Researcher: The target is a DUF6129 family protein from Aliagarivorans.

Target sequence: MSMRNTPIESQLLEKLVLEISAKPEEAAIQQLRQHYPGLPMIVCSEDDMFEREPFQTHEGFDLHLMARSMGCARLTHQLESAAGVIIALHEEE

Starting minibinder: HLSKKELKKEIKRLAKELLEATKDNEEASDDYRIKYLKSMFNAKSKKDYQDIKKQFKILLEEYQQ

This is the structural model for those sequences.
Amino acid sequence: MSMRNTPIESQLLEKLVLEISAKPEEAAIQQLRQHYPGLPMIVCSEDDMFEREPFQTHEGFDLHLMARSMGCARLTHQLESAAGVIIALHEEE
Amino acid sequence: HLSKKELKKEIKRLAKELLEATKDNEEASDDYRIKYLKSMFNAKSKKDYQDIKKQFKILLEEYQQ
């Protein structure tokens, strides 16, 4: 399996957002991960982000981007730098 | 002694303290945030959570020295 060495394309992100939005639940997203084997994808609760500003806010979840860096990981708001995603699910009543 | 639920809560508390302690260094703060997320995402057993708690306790203690 090749690791993603290129930035996430906007078309890929748009498709991913639509798929998550259809059912923003952990089990559904775990299934979805199998369709993106070259894309690191973490699922968490929105409160696990400790109020870090997301890249995008959607109904049911926030999207954060992880930048690939030499020796450390960081969050980015630049899609061209992104090498992975974090889906932070909102708490539903 | 602590349940999985109690361990998760304690790890989150330690991570929050570490993030507040490193708030002036966004690169360090994000690195610890992602380390927390990856560790918790991959954890399955109570022992995994005990190990994560130990890790974050050490990280926080090292920063406070």
């Amino acid at each position: 399996m090749s690791m993603r060495n290129t930035p996430i394309e906007s078309q890929l992100l748009e498709k991913l957002v639509l798929e998550i939005s259809a059912k923003p639940e952990e089990a559904a997203i775990q299934q979805l991960r199998q369709h993106y084997p070259g894309l690191p994808m973490i699922v968490c609760s929105e409160d696990d982000m400790f109020e870090r500003e997301p890249f995008q806010t959607h109904e049911g979840f926030d999207l954060h981007l992880m930048a690939r860096s030499m020796g450390c990981a960081r969050l980015t708001h630049q899609l061209e730098s992104a090498a992975g995603v974090i889906i932070a699910l909102h708490e539903e009543e | 002694h602590l349940s999985k639920k109690e361990l998760k809560k304690e790890i989150k508390r330690l991570a929050k303290e570490l993030l507040e302690a490193t708030k002036d260094n966004e690169e360090a703060s994000d690195d610890y945030r992602i380390k927390y997320l990856k560790s918790m995402f991959n954890a399955k057993s109570k022992k995994d959570y005990q190990d994560i708690k130990k890790q974050f306790k050490i990280l926080l203690e090292e920063y406070q020295q």

Modeller: Every structure and outcome here is a computed prediction, with no lab measurement behind it.

Researcher: What does E27V+D30G+F41L do? On the binder's second helix, E27 grazes target C72 and A73, D30 pairs with target R52 and contacts L75, and F41 rests against target Q30, R33, I42 and V43.

Modeller: Predicted affinity is much lower, and no reliable bound arrangement emerges. Glycine gives up the salt bridge and may loosen the helix, though any of these mutations could contribute.

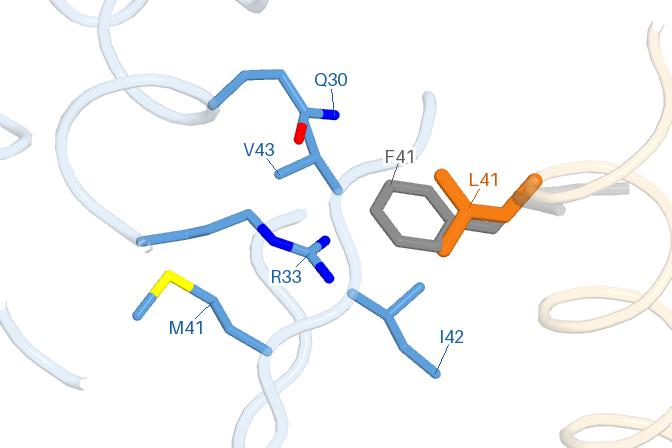
F41L beside target Q30, R33, I42 and V43, with the old side chain gray, the new one orange and target residues blue. Each close-up shows one of several predicted models, with close polar atoms joined by dashes; a bond that most other predictions lack is treated as absent in the text.

Researcher: And R33Y+L37F? Binder R33 lies against target M49 and R52, hydrogen-bonding to the M49 backbone. Binder L37 sits among target C44, D48, M49 and I86.

Modeller: Predicted binding is sharply reduced, with the binder's placement uncertain. Aromatic rings may be too bulky here.

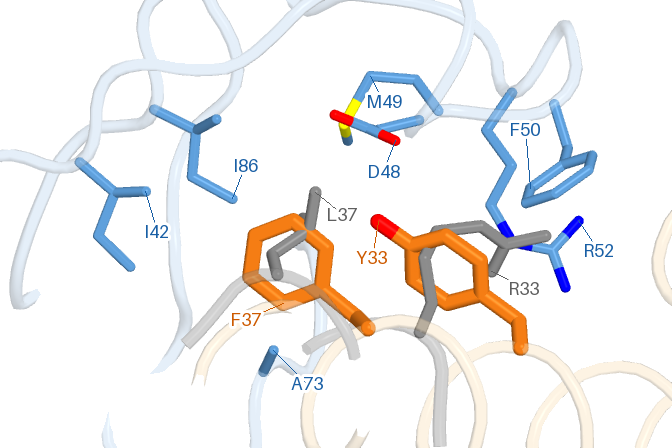
R33Y+L37F with target D48, M49, R52 and I86.

Researcher: What about Y36N+L37W+F41L? Binder Y36 hydrogen-bonds to target D48 and leans on F50.

Modeller: It ranks far lower, again without a dependable model of the complex. Tryptophan could overfill the leucine's mostly nonpolar site, but its effect isn't isolated.

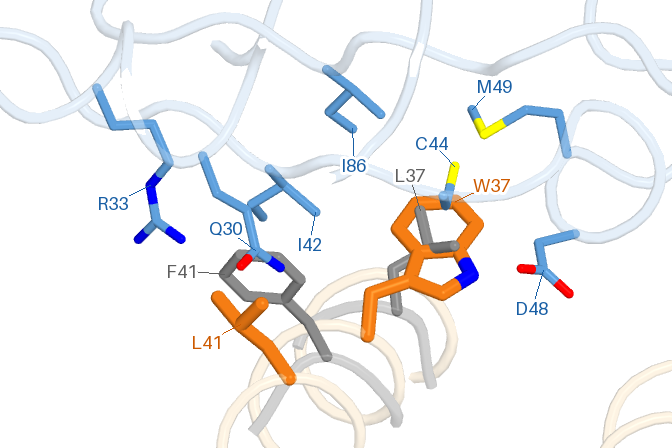
L37W+F41L with target R33, I42, C44, M49 and I86.

Researcher: How does H1S+F41Q fare? Binder H1 has no lasting target contact, while F41 lies by target R33, I42 and V43.

Modeller: Predicted binding is improved, and this becomes the current lead. Binder Q41 hydrogen-bonds to target R33 and the V43 backbone, and L37 now also reaches target I42. An amide plausibly suits this partly polar patch, although H1S may contribute.

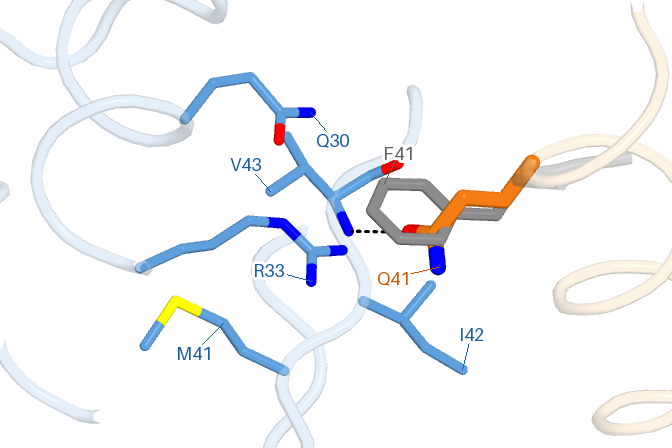
F41Q with target Q30, R33, I42 and V43.

Researcher: Next is K12M+D30E. K12, on the binder's first helix, touches target D47 and F50 and pairs with D48. D30 binds target R52 and the L75 backbone in the model.

Modeller: The pair is predicted to be very harmful. M12 loses the salt bridge. E30 keeps the aspartate's contacts, but binder E26, D31 and R33 lose some of theirs, so its extra length may displace the helix.

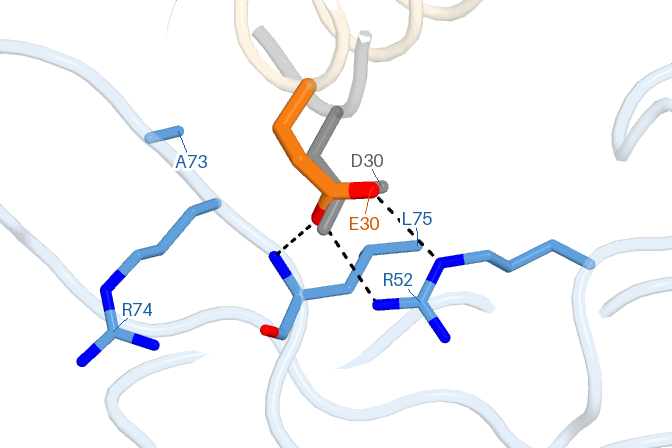
D30E with target R52, A73, R74 and L75.

Researcher: And E27L+D30E+R33K? Binder E27 now rests on target C72, while binder D30 and R33 both meet target R52.

Modeller: Predicted affinity drops steeply. L27 shifts to target R74, and K33 keeps its bond to the target M49 backbone but loses its packing. The recurrence of D30E suggests that length matters there, as well as charge.

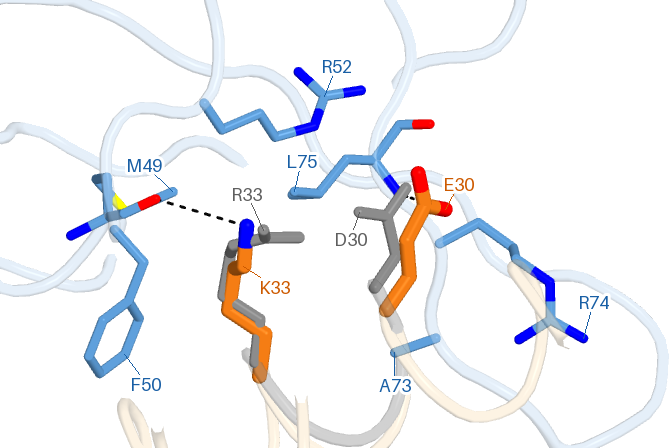
R33K+D30E with target M49, R52 and L75.

Researcher: What happens with D30F+L37Y? These replace the binder's partner for target R52 and the leucine against target I42, C44, M49 and I86.

Modeller: The mutant ranks far lower and has no trustworthy docked position. A lost charge pair and crowding are both plausible causes.

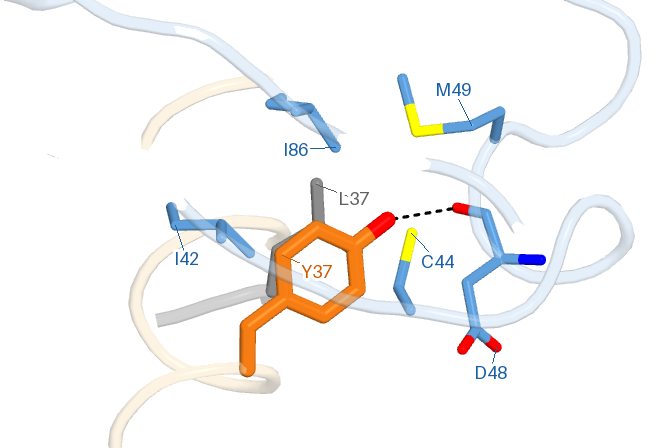
L37Y with target I42, C44, M49 and I86.

Researcher: Consider A15E+E27D+Q41S. Binder A15 touches target F50, E27 touches target C72, and Q41 hydrogen-bonds to target R33 and V43.

Modeller: Predicted binding is essentially unchanged. E15 and S41 make no stable contact, D27 brushes target R74, and binder K16 gains a salt bridge to target D47. The glutamine's hydrogen bonds appear dispensable in this combination.

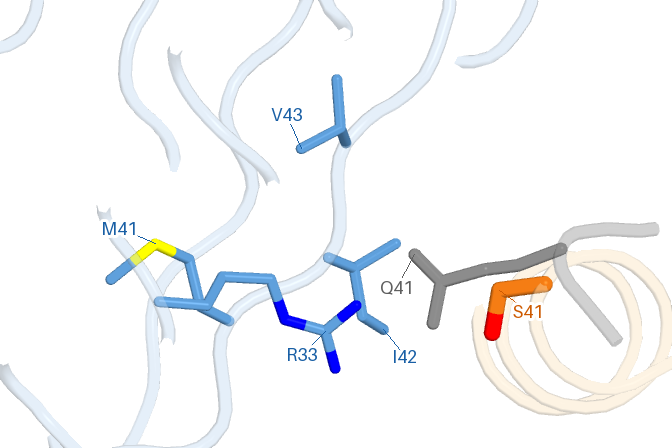
Q41S with target R33, I42 and V43.

Researcher: What of I34E+L37V+K38F? Binder I34 packs against target M66, A73, R74 and L75, while L37 and K38 both contact target I42.

Modeller: They are predicted to impair binding severely, leaving the complex poorly defined. Glutamate may bring charge into a largely nonpolar patch, and valine may underfill the leucine's site.

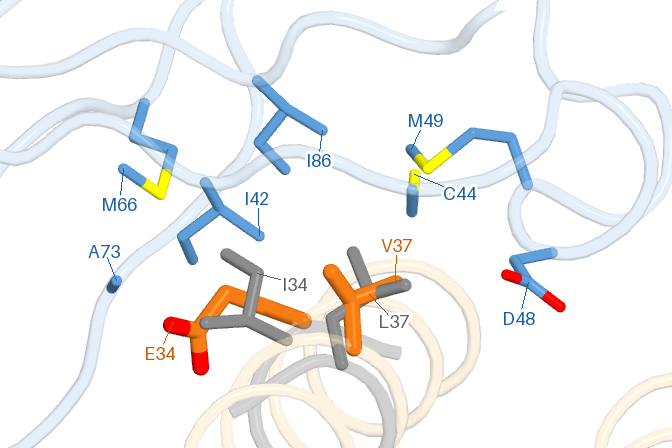
L37V+I34E with target I42, M49, M66, A73 and I86.

Researcher: And L19E+D31Y+Y36N? Binder L19 and Y36 lie against target F50, Y36 bonds to target D48, and D31 bonds to the target A73 backbone.

Modeller: This ranks about level with the current lead. E19 still touches target F50, Y31 skims A73, and N36 loses contact. New links from binder K16 to target D47, and from binder R33 to the target's D48 and F50 backbone, may compensate.

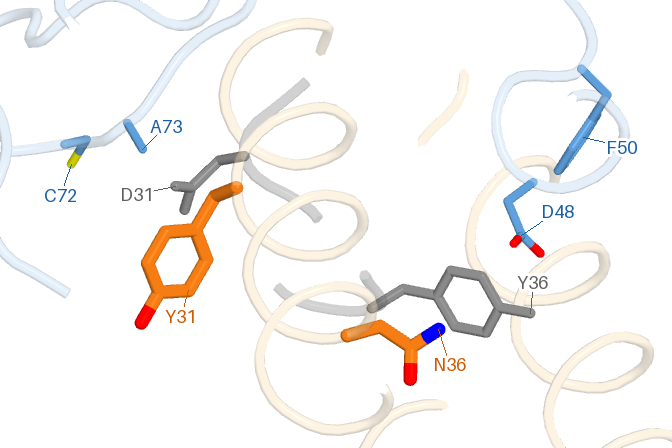
D31Y+Y36N with target D48, F50, C72 and A73.

Researcher: How about E26K+D31M+K38Q? Binder E26 forms a salt bridge with target R52, D31 bonds to the target A73 backbone, and K38 rests on target I42.

Modeller: Predicted affinity is higher, so all of these carry forward into the current lead. M31 lies against target C72, a reasonable nonpolar match. Yet K26 puts positive charge near target R52, Q38 hardly reaches I42, and binder D30 loses its bond to target L75. The contacts don't readily explain the gain.

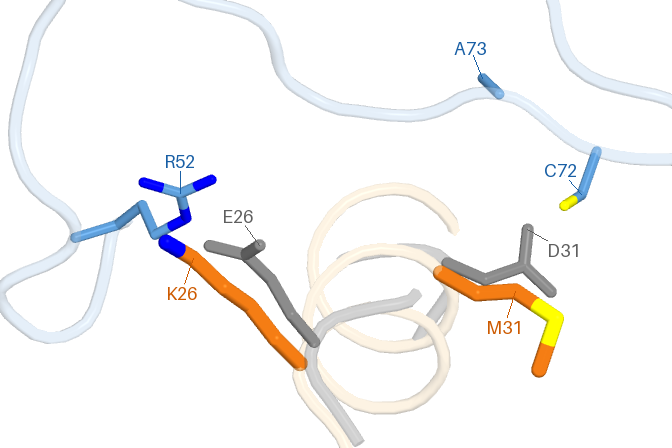
D31M+E26K with target R52, C72 and A73.

Researcher: What about S39D+Q50E+Q65N? These binder positions, in the second helix, third helix and tail, have no regular target contact.

Modeller: They are predicted to be harmless, with no clear gain. The replacements also stay off the target, which probably explains it.

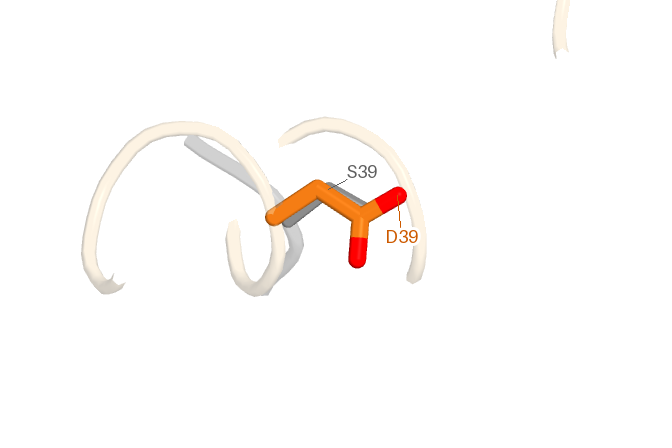
S39D, with no target residue near enough to draw.

Researcher: And K35L+N42D? Both sit on the binder's second helix without engaging the target.

Modeller: Predicted binding holds steady. Neither new side chain engages it, although binder Q38 picks up target M1 and binder M31 leaves target C72.

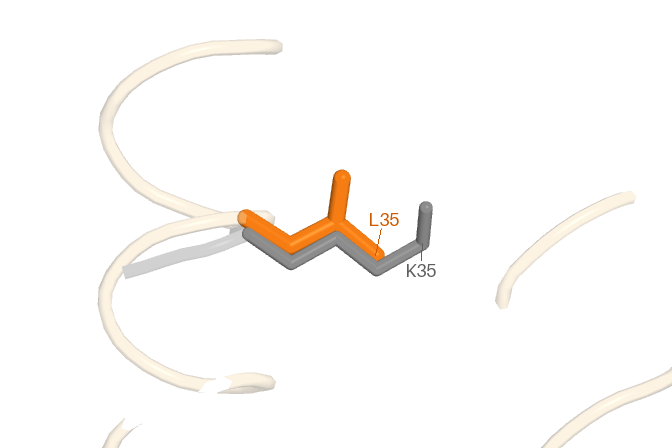
K35L, with no target residue within drawing range.

Researcher: Next comes K12M+E27P+Y36H. Binder K12 and Y36 both contact target D48 and F50, and E27 grazes target R74.

Modeller: Predicted binding is greatly reduced. M12 and H36 still touch target F50 but lose their polar bonds to D48. P27 meets target R74 and might distort the binder's helix. Y36N was tolerated in another combination, so I suspect the proline or the lost lysine charge more.

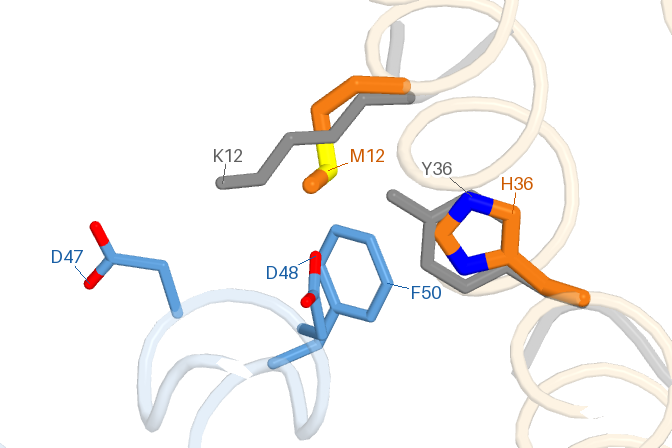
K12M+Y36H with target D47, D48 and F50.

Researcher: What does E27D+R33Q+I34Q give? Binder E27 is near target R74, binder R33 sits by the similarly charged target R52, and I34 covers target M66, A73, R74 and L75.

Modeller: Predicted affinity is about the same. D27 pairs with target R74, and Q33 hydrogen-bonds to target R52 and the D48 backbone. Q34 keeps most of its packing and bonds to the target R74 backbone. Gains could be offset by making position 34 more polar.

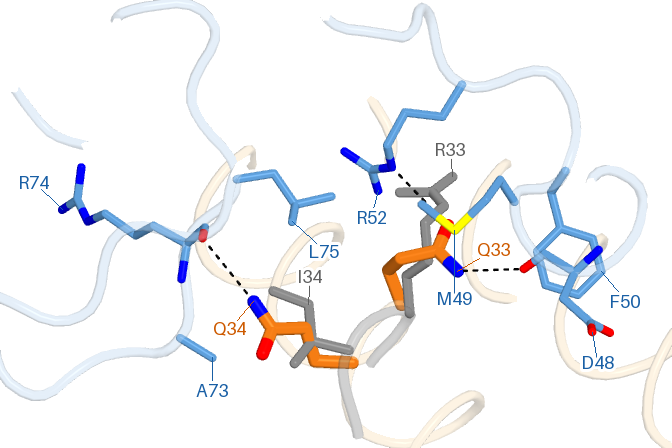
R33Q+I34Q with target D48, M49, R52, R74 and L75.

Researcher: And A15V+R33Q+E62K? Binder A15 touches target F50, binder R33 contacts target M49 and R52, and E62 lies off the interface.

Modeller: The mutant ranks higher and becomes the current lead. V15 rests on target F50, K62 stays clear, and Q33 again bonds to target R52 and D48. Binder S29 gains a bond to target R52, and K26 to the target L75 backbone. Relieved repulsion and fuller packing on F50 may both help, but neither is isolated.

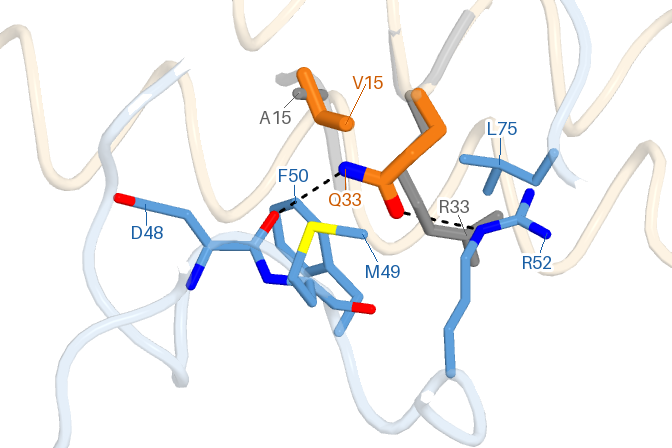
R33Q+A15V with target D48, M49, F50 and R52.

Researcher: How does S29Y+D30T+Q33V do? All these binder residues make polar bonds with target R52.

Modeller: It is predicted to be strongly harmful. Y29 and V33 merely lie against target R52, and T30 retains only packing on target L75. Losing the polar network around that arginine is the likely cause.

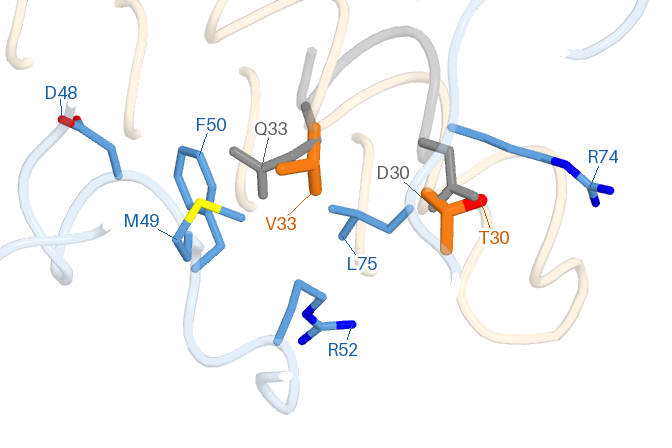
Q33V+D30T with target D48, M49, R52 and L75.

Researcher: What about D30S+Q33N+L37K? Binder D30 and Q33 hold target R52, and L37 nestles against target I42, C44, M49 and I86.

Modeller: Predicted affinity is far lower, with no convincing bound structure. The shorter side chains may miss target R52, while lysine would put charge in a greasy site.

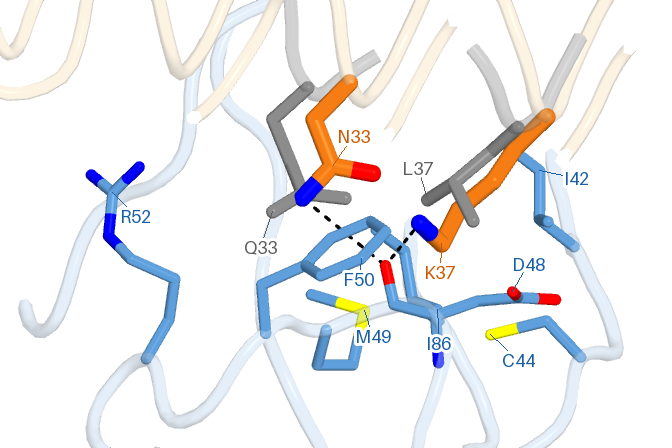
L37K+Q33N with target I42, M49, R52 and I86.

Researcher: And K4I+E27D? Binder K4 is off the interface, and E27 just brushes target C72.

Modeller: Predicted binding is much the same. I4 makes no lasting contact and D27 only skims target R74, so both seem peripheral.

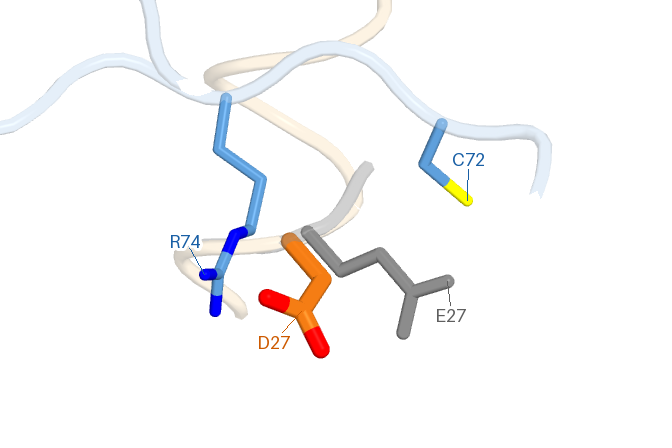
E27D with target C72 and R74.

Researcher: Which design is best overall?

Modeller: The current lead, carrying H1S+A15V+E26K+D31M+R33Q+K38Q+F41Q+E62K. It ranks far above the start, with a confidently predicted interface.

Final sequence: SLSKKELKKEIKRLVKELLEATKDNKEASDMYQIKYLQSMQNAKSKKDYQDIKKQFKILLEKYQQ

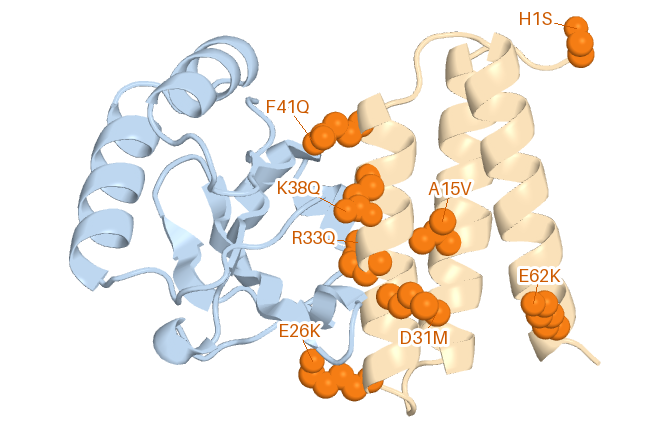
The final complex, with the target pale blue, the binder pale orange and side chains that differ from the start as orange spheres.

Researcher: What does this target want from a binder?

Modeller: The predictions favor a second helix combining nonpolar packing with polar partners for target R52. Binder L37 fits against target I42, C44, M49 and I86, and I34 against target M66, A73, R74 and L75, although glutamine is tolerated at 34 in one combination. Around target R52, they favor aspartate at binder position 30, serine at 29 and neutral glutamine at 33.

Binder V15, K16, L19 and Y36 gather around target F50, with some room for substitution, and K12 supplies positive charge for target D47 and D48. A polar residue suits binder position 41, though Q41 makes no steady contact in the final model.

Avoid enlarging, shrinking or charging binder L37, replacing D30 even with glutamate, or removing the charge of K12. Every mutant with such a change ranks far lower, though each carries other mutations that may share the responsibility.